# Mutating a minibinder against bacterial glutaredoxin

The target is a bacterial glutaredoxin: MKKVIIYSTRICPYCMRAKNFLDKKEIPYEDIMVDENPDQLQIMMEKSKRQSVPQIFIGDYHIGGFDDLVEHDMDGKLDDLLKG

The starting minibinder is: HKSNKEILVEGIEKLAEEYPPKVRKQILKIAEKIKKVDSDSATELYDAVSELIKETMDEMANGELPELSDKEQELLLEALQKIHDMALKLLGNQ

The two are predicted to dock like this:
């Protein structure tokens, strides 16, 4: 299965929703808190071309934020991305 | 040349215009509290925003904002996320 990474902060409402979504689907993820890690904030911005959180990646594929995660699941694409 | 606080406060005040009166009131409370922060540091402003967002979410969870409908609470959560994004952008730009 592909690695799931979420770039988040400690107090980000939609980050909490994204993590709850992944938890409910039993999808493991690495949580990178960019408010605690300035170098990681820069990496997130370079990889995603975005300055907001959450930013969710499956392998090298950029899902986007919480709404994008839900949309990929509704479209039946999430399982395929996880398998590669 | 605008300060970090001016950028943040103006952004929050402009955001408030997009929301119904009861939600707008909560957003403007945050703007007023940010005006009182005695610092222009992006880090200190981000920390202040984060604390205010946590307080507001705790109030909603504890039933301390009974004047807001369920829909108005969802709109407030959306606004809090946008305010968080504004403050995070200040951190990323320093």
């Amino acid at each position: 299965m592909k690695k799931v990474i979420i770039y988040s902060t400690r107090i980000c409402p939609y980050c909490m929703r994204a993590k709850n979504f992944l938890d409910k689907k039993e999808i493991p993820y690495e949580d990178i808190m960019v408010d605690e890690n300035p170098d990681q904030l820069q990496i997130m911005m370079e990889k995603s071309k975005r300055q907001s959180v959450p930013q969710i990646f499956i392998g090298d594929y950029h899902i986007g934020g919480f709404d994008d995660l839900v949309e990929h699941d509704m479209d039946g694409k999430l399982d395929d991305l996880l398998k590669g | 040349h605008k300060s970090n606080k001016e950028i943040l406060v103006e952004g929050i005040e402009k955001l408030a215009e997009e929301y119904p009166p009861k939600v707008r009131k909560q957003i403007l409370k945050i703007a007023e509290k940010i005006k009182k922060v005695d610092s222009d540091s992006a880090t200190e402003l981000y920390d202040a925003v984060s604390e205010l967002i946590k307080e507001t979410m705790d109030e909603m969870a504890n039933g301390e904002l009974p004047e807001l409908s369920d829909k108005e609470q969802e709109l407030l959560l959306e606004a809090l996320q946008k305010i968080h994004d504004m403050a995070l952008k200040l951190l990323g730009n320093q």

All structures and mutation effects described here come from computation, and none is an experimental measurement.

1. What happens when the binder's helix 4 takes the mutations E74Q and L88R? Predicted affinity falls steeply. In the starting design, Glu74 forms a salt bridge with the target's Arg17, and Leu88 rests on the target's Leu41, Ser52 and Val53. The variant cannot be placed reliably, perhaps because it both removes a charge pair and brings a charge to a mostly nonpolar patch. The starting design remains the template, the best design so far, on which the next step builds.

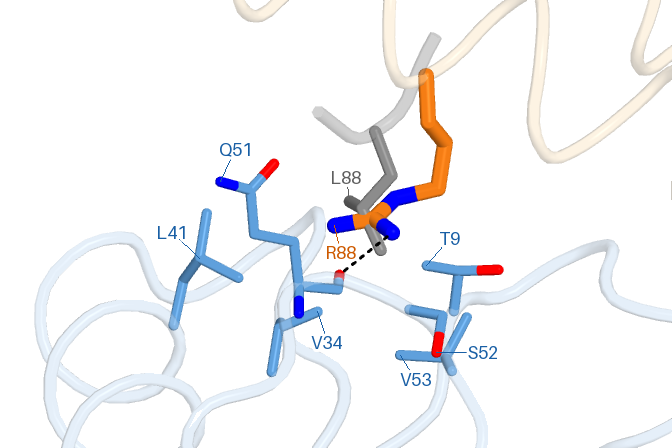
L88R beside target Leu41, Ser52 and Val53, with the old side chain in gray, the new one in orange and target residues in blue. The close-ups each come from a single predicted structure, whose polar contacts are dashed; only those that persist from model to model count as bonds in the text.

2. How does the binder respond to S50T in helix 3 with D85N in helix 4? It is predicted to bind better. Thr50 lies against the target's Ile11, as serine did. Asp85 only grazed the target's Ser52 and Val53, whereas Asn85 settles on Ser52 and hydrogen bonds to the Val53 backbone, plausibly because an amide can donate a hydrogen bond and a carboxylate cannot. The binder also gains hydrogen bonds from Tyr46 to target Asp35 and from His84 to the backbone of target Ile11. Both mutations enter the template.

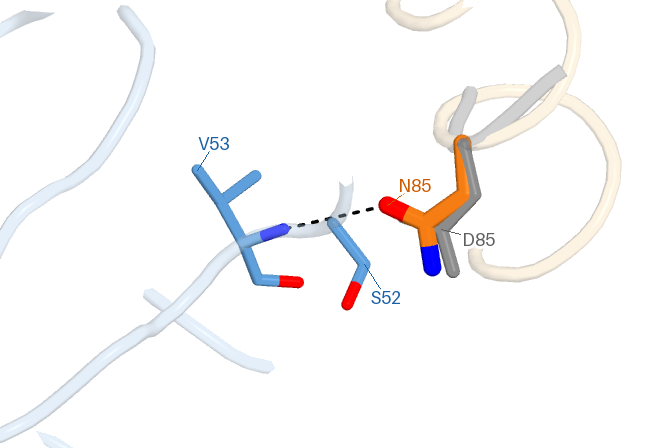
D85N with the target's Ser52 and Val53.

3. What comes of combining Y46F and K54E in helix 3 with Q81N in helix 4? The set is computed to be strongly unfavorable. Phe46 still meets the target's Asp35 but has no hydroxyl to bond with it, and Glu54 stays on the target's Ile11. Gln81 hydrogen bonded to the target backbone at Tyr14 and Val53; the shorter Asn81 keeps the bond to Tyr14 only. The binder's Met57 and His84 lose contacts too, so the cost cannot be assigned to any one mutation.

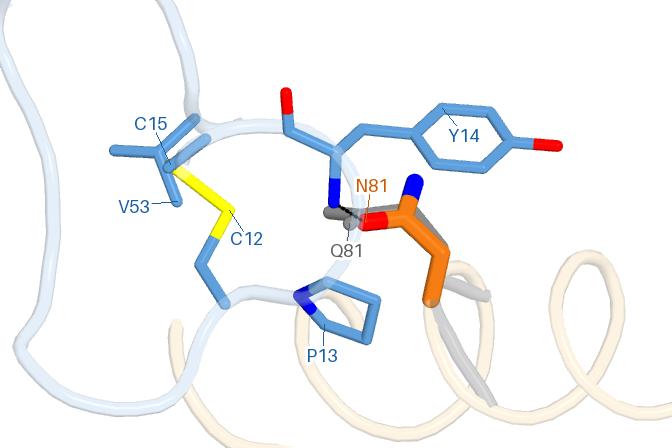
Q81N among target residues Pro13, Tyr14 and Val53.

4. Suppose Q81N is paired with K89Q, further along helix 4? Predicted affinity again falls a long way. Asn81 touches the target's Pro13 and Tyr14 but gives up the bond to Val53, while Gln89 leans on the target's Gln51 just as lysine did. The missing hydrogen bond or the missing positive charge could matter, and this step does not separate them.

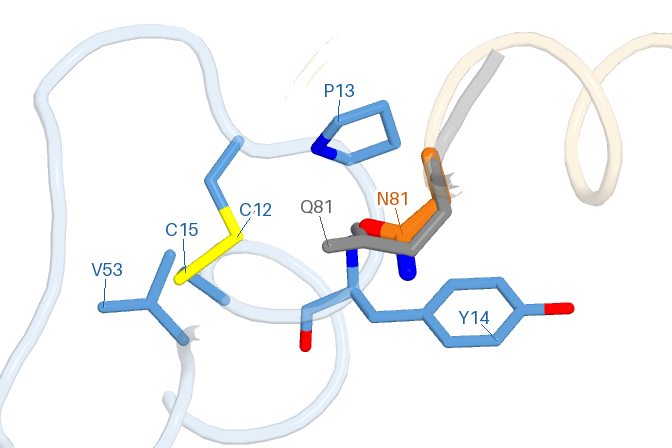
Q81N next to the target's Cys12 to Cys15 segment and Val53.

5. What do E74K, L77F and Q81K, all in helix 4, do together? They are expected to reduce affinity greatly, and no dependable complex emerges. Judging from the template, Lys74 may be repelled by the target's Arg17, phenylalanine may crowd the target's Pro13 where Leu77 sat, and Lys81 is unlikely to reproduce an amide's backbone hydrogen bonds.

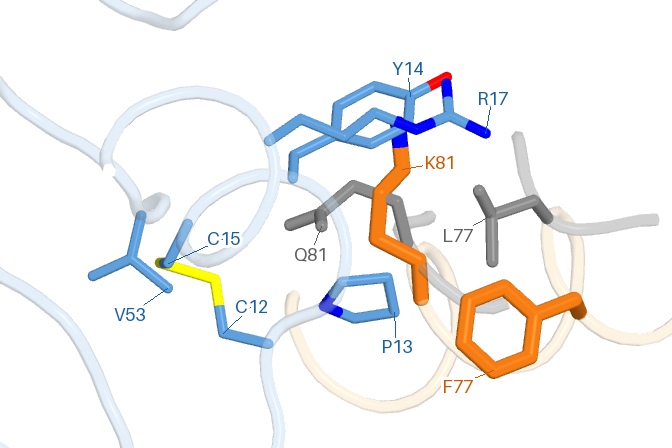
Q81K and L77F with target Pro13, Tyr14, Arg17 and Val53.

6. Which way do D47N in helix 3 and L88M in helix 4 move the prediction? The variant is predicted to bind worse. Asp47 brushed the target's Arg10, and Asn47 has no lasting partner. The template's Leu88 nestles among the target's Thr9, Leu41 and Val53, but Met88 retains only Thr9. The binder also loses Asn85's bond to target Val53 and Lys89's contact with target Gln51, which suggests that branched leucine seats this end of the helix better than flexible methionine.

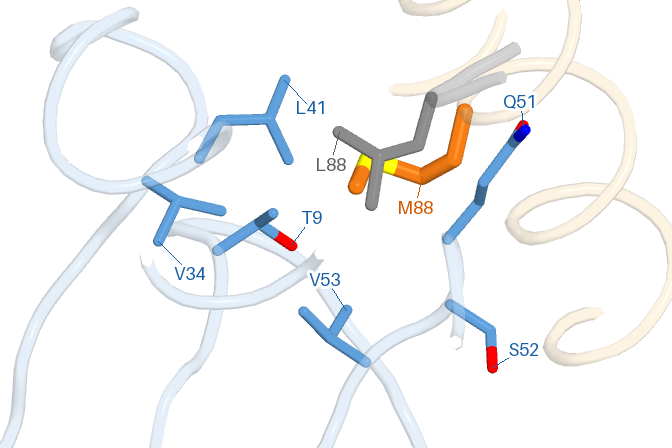
L88M facing the target's Thr9, Leu41 and Val53.

7. How about Y46F together with N85I? This pair is computed to be highly unfavorable. Each mutation removes a hydrogen bonding group: the Tyr46 hydroxyl that reaches the target's Asp35, and the Asn85 amide that reaches the target's Val53 backbone. The binder's position becomes uncertain, so these losses are only a possible explanation.

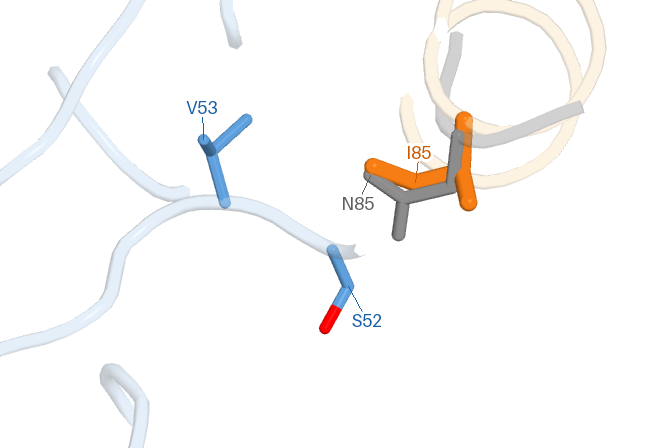
N85I alongside target Ser52 and Val53.

8. What follows from M57N in helix 3 and H84F in helix 4? Predicted affinity falls sharply, and the model finds no trustworthy arrangement. Met57 covered the target's Pro13 and Met16, a nonpolar surface that short, polar asparagine probably suits poorly. His84 lay against the target's Cys12 and hydrogen bonded to its Thr9 and Ile11 backbone, bonds that a phenyl ring cannot make.

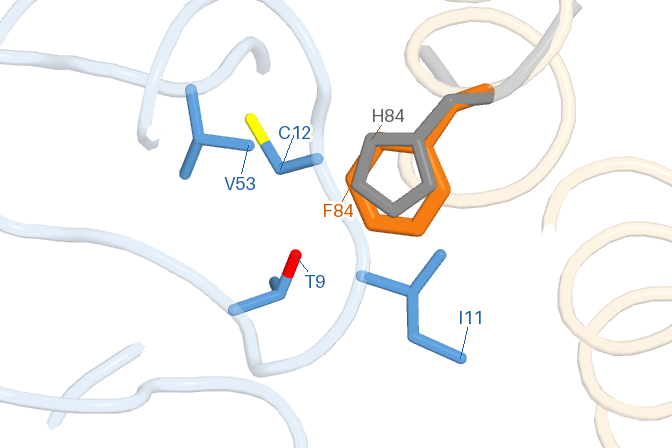
H84F near the target's Thr9, Ile11 and Cys12.

9. Where do D47S and Q81E leave the design? It is predicted to bind far worse, with no well-defined placement on the target. Glutamate is about the size of glutamine but lacks its hydrogen bond donor, and burying its charge by the target's Tyr14 and Val53 may be costly. Ser47 also removes a negative charge near the target's Arg10.

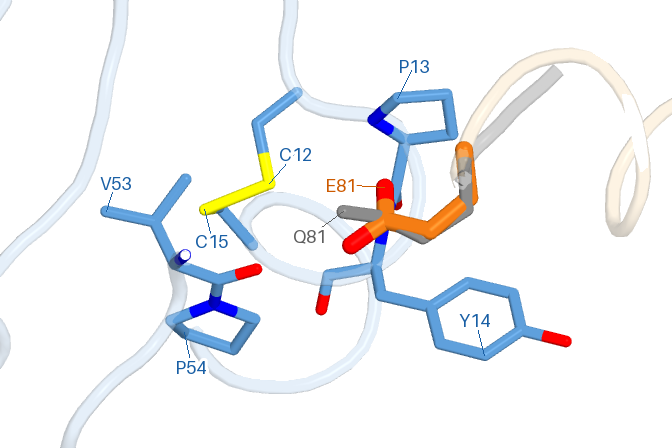
Q81E with target Pro13, Tyr14, Val53 and Pro54.

10. What if M57Y enlarges one side chain while Q81S shrinks another? The combination is expected to reduce affinity substantially. Tyr57 keeps the target's Pro13 but loses its Met16. Ser81 still touches the target's Tyr14, yet seems too short to make the backbone hydrogen bonds of glutamine. At the target's Ile11, the binder's Lys54 loses contact and His84 trades its hydrogen bond for simple packing.

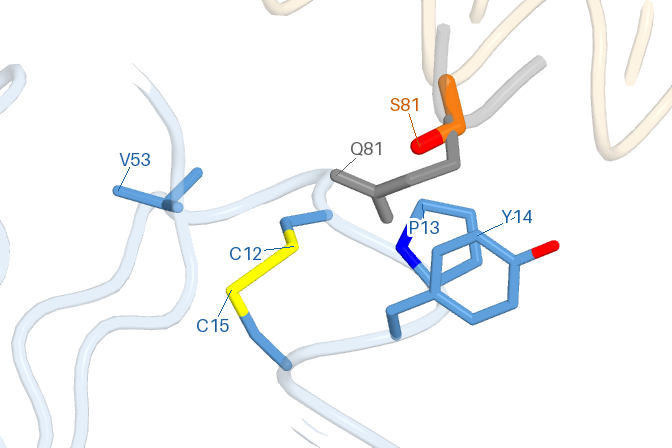
Q81S beside the target's Pro13, Tyr14 and Val53.

11. How do K54L and M57F in helix 3 fare with L88K in helix 4? Predicted affinity falls heavily, and the binder docks differently. Leu54 moves from the target's Ile11 to its Pro13 and Met16, and Phe57 touches each of those residues. Lys88 leaves leucine's patch for a salt bridge with target Asp23 and a hydrogen bond to target Tyr29. These new contacts may simply reflect a charge finding partners away from a nonpolar site.

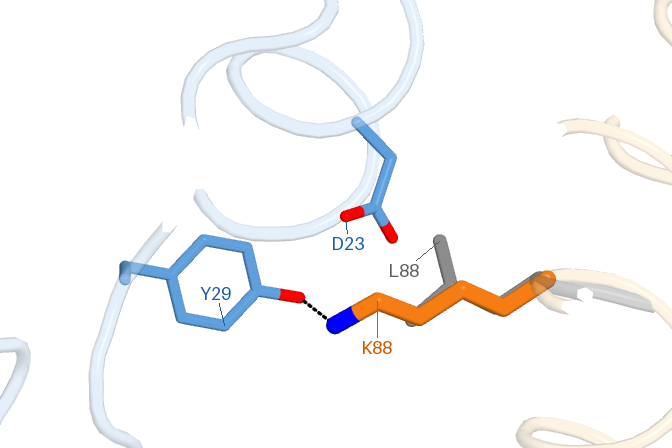
L88K with target Asp23 and Tyr29, the old binder laid onto the new pose.

12. What is the effect of T50S and N85D, which restore the starting residues, together with L77I? Predicted affinity is about unchanged, and the template is kept. Ser50 stays on the target's Ile11, Asp85 loses the bond to target Val53, and Ile77 only skims the target's Pro13, where leucine packed. The binder's Tyr46 and Met57 also lose interactions. The contacts do not explain why so little changes in the outcome.

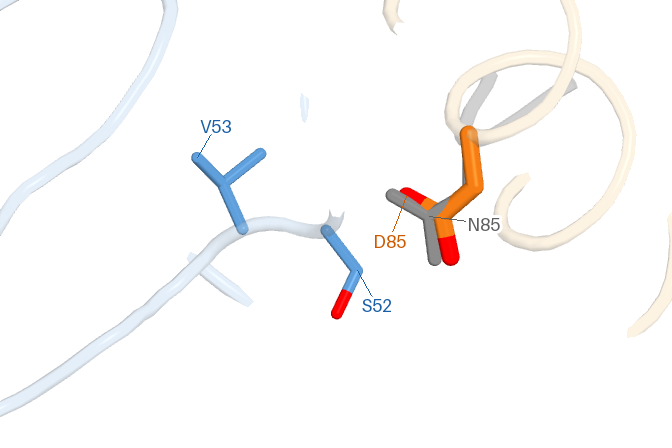
N85D next to target Ser52 and Val53.

13. What happens with the helix 4 neighbors L80W and Q81I? They are computed to be very unfavorable, leaving no credible model of the complex. Leu80 only just reached the target's Pro13, and tryptophan may not fit in its place. Isoleucine has no polar side-chain group to replace Gln81's bonds to the target backbone.

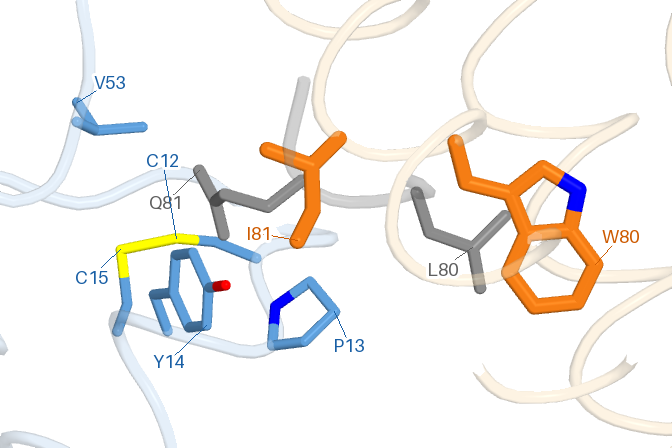
Q81I and L80W by the target's Pro13, Tyr14 and Val53.

14. And if M57Y, N85L and L88H arrive together? The binder is predicted to bind much worse, and its docking is unresolved. Leu85 lacks the amide that bonded to the target's Val53, His88 brings a polar ring toward the target's Leu41 and Val53, and Tyr57 is stiffer than the methionine that lay over target Pro13 and Met16. Any of these could contribute.

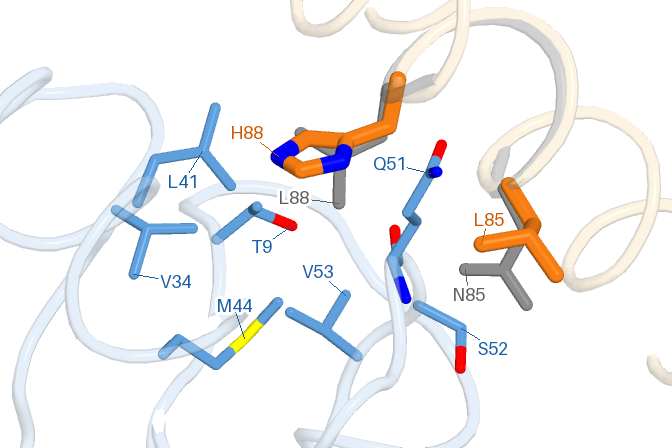
L88H and N85L with target Leu41, Ser52 and Val53, the variant laid onto the earlier design's pose.

15. How does helix 4 take L77W, H84Y and K89Q? Predicted affinity falls far below the template's, and the new contacts cannot be read reliably. The replaced residues met the target at Pro13, around Thr9 and Cys12, and at Gln51, respectively. One possibility is that the larger rings hold the helix away from that surface.

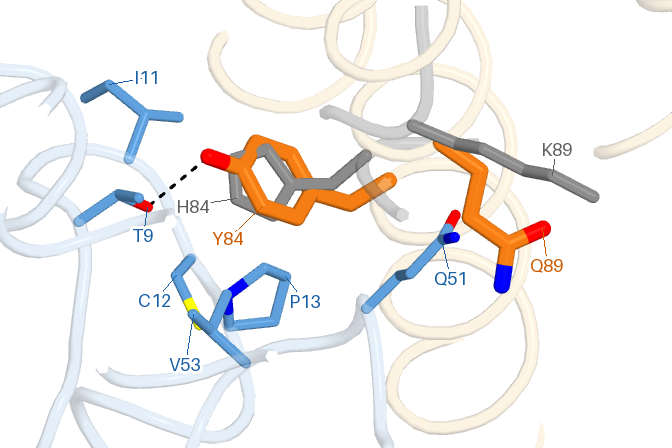
H84Y and K89Q with the target's Thr9, Cys12 and Gln51.

16. What about H84Y in the company of Q81R? This is expected to reduce affinity severely, and no convincing bound structure results. Gln81 and His84 both sit close enough to hydrogen bond to the target's backbone, so there may be little room for a long, charged arginine and a bulky tyrosine.

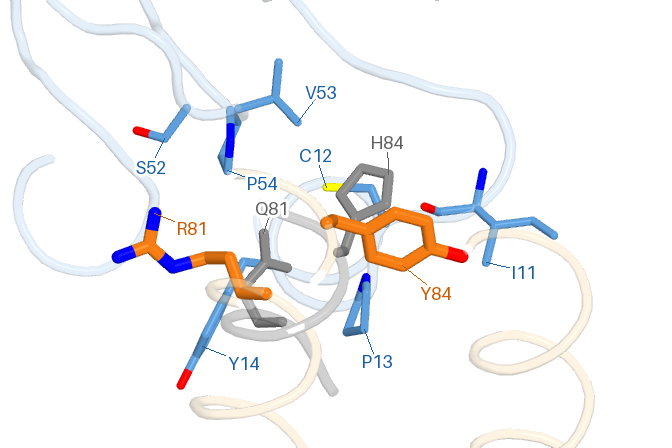
H84Y and Q81R among target Ile11, Cys12, Tyr14 and Val53.

17. What if the same positions take Q81N and H84N? Predicted affinity rises, and both mutations join the template. Asn81 rests on the target's Pro13 and Tyr14, keeping the backbone bond to Tyr14 but not to Val53. Asn84 retains only histidine's hydrogen bond to target Thr9, while the binder's Glu78 now reaches target Tyr14. Since Q81N belonged to unfavorable sets in steps 3 and 4, context seems to matter: shortening both side chains, a helical turn apart, may let the helix settle more evenly.

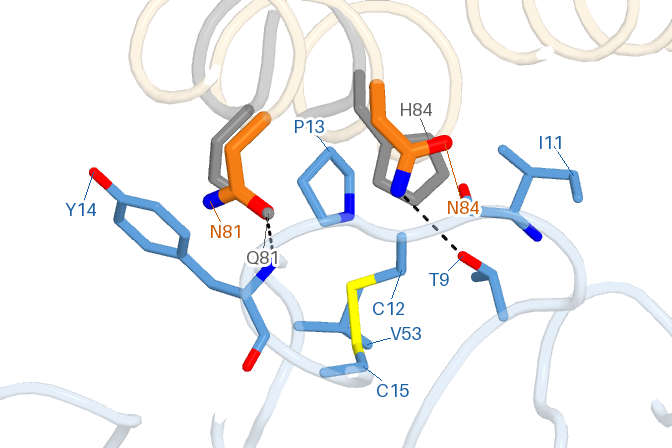
Q81N and H84N with the target's Thr9, Pro13 and Tyr14.

18. How does this template respond to N81V and K89Q? The pair is computed to be markedly unfavorable. Val81 still contacts the target's Pro13 and Tyr14 but cannot make the backbone hydrogen bond, and Gln89 remains on target Gln51. The binder's Gly92 backbone gains a bond to target Gln42, while its Met57 and Glu78 part from target Met16 and Tyr14, respectively. Losing the amide at 81 is a plausible cause, although K89Q may share responsibility.

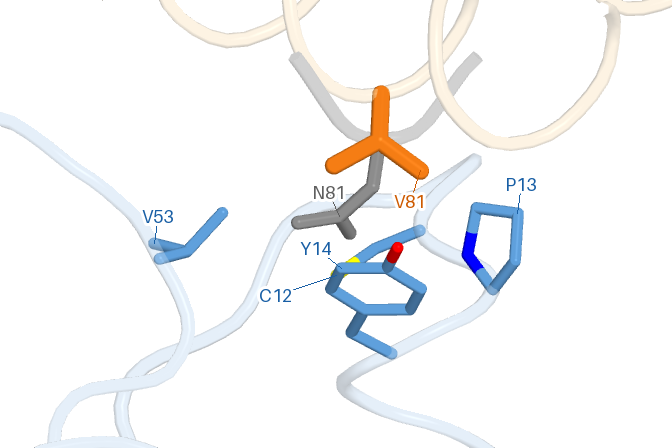
N81V against target Pro13 and Tyr14.

19. What do L28R in helix 2, Y46F in helix 3 and G92A in helix 4 bring? Together they are expected to enhance affinity, and all are kept. Arg28, like the leucine before it, makes no persistent contact with the target. Phe46 gives up the hydrogen bond to target Asp35 but lies against both Asp35 and Thr9. Gly92 scarcely reached the target's Leu41, whereas Ala92 meets its Met45, and the binder's Ile53 gains contact with target Pro13. Added nonpolar packing and alanine's preference for helices may both help, though no mutation is tested alone.

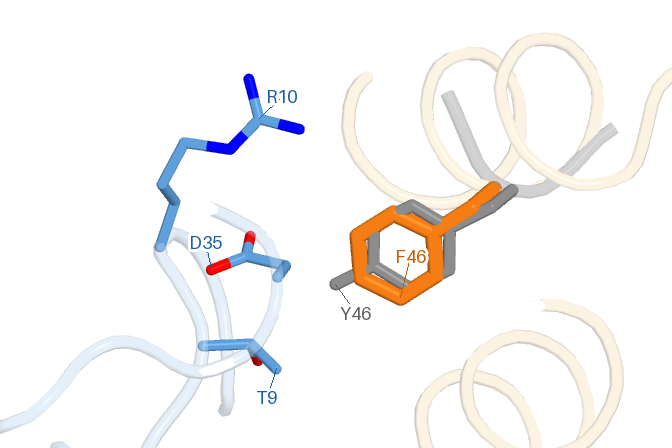
Y46F beside the target's Thr9, Arg10 and Asp35.

The best design carries L28R, Y46F, S50T, Q81N, H84N, D85N and G92A. It is predicted to bind far better than the starting design, with a confidently modelled interface.

Its sequence is: HKSNKEILVEGIEKLAEEYPPKVRKQIRKIAEKIKKVDSDSATELFDAVTELIKETMDEMANGELPELSDKEQELLLEALNKINNMALKLLANQ

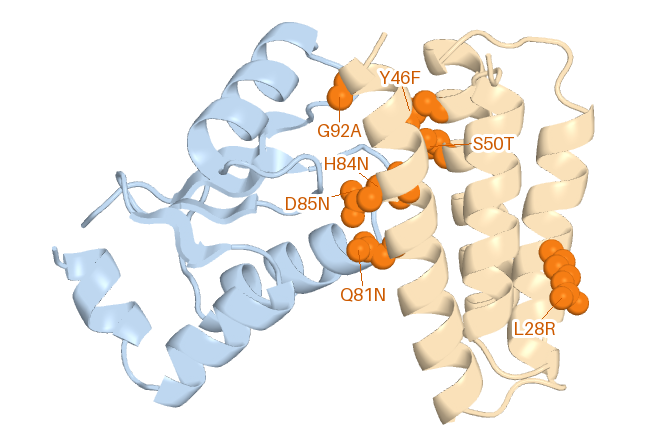
The whole final complex, with the target in pale blue, the binder in pale orange and side chains that differ from the start as orange spheres.

What, then, does this glutaredoxin want from a binder? The predictions favor compact, neutral, hydrogen bonding side chains in the middle of helix 4. The binder's Asn81 bonds to the backbone of target Tyr14, Asn84 to target Thr9, and Asn85 to the backbone of target Val53. Asparagine at 81 is favored only in designs that also have it at 84.

Around that polar center, the predictions favor nonpolar packing. The binder's Leu88 fits among target Thr9, Val34, Leu41 and Val53, with Ala92 on target Met45 and Phe46 on target Thr9 and Asp35. Binder residues Thr50, Ile53, Lys54, Met57 and Leu77 cover the target's Ile11 and Pro13, while the acidic Asp47 and Glu74 pair with the target's Arg10 and Arg17.

The predictions argue against charged, nonpolar or very small residues at binder position 81, phenylalanine or tyrosine at 84, nonpolar residues at 85 and positive charge at 88. Variants that place aromatic rings at 57, 77 or 80, or replace Glu74 or Lys89, also fare poorly. Because the mutations come in groups, these preferences are best read as patterns across combinations.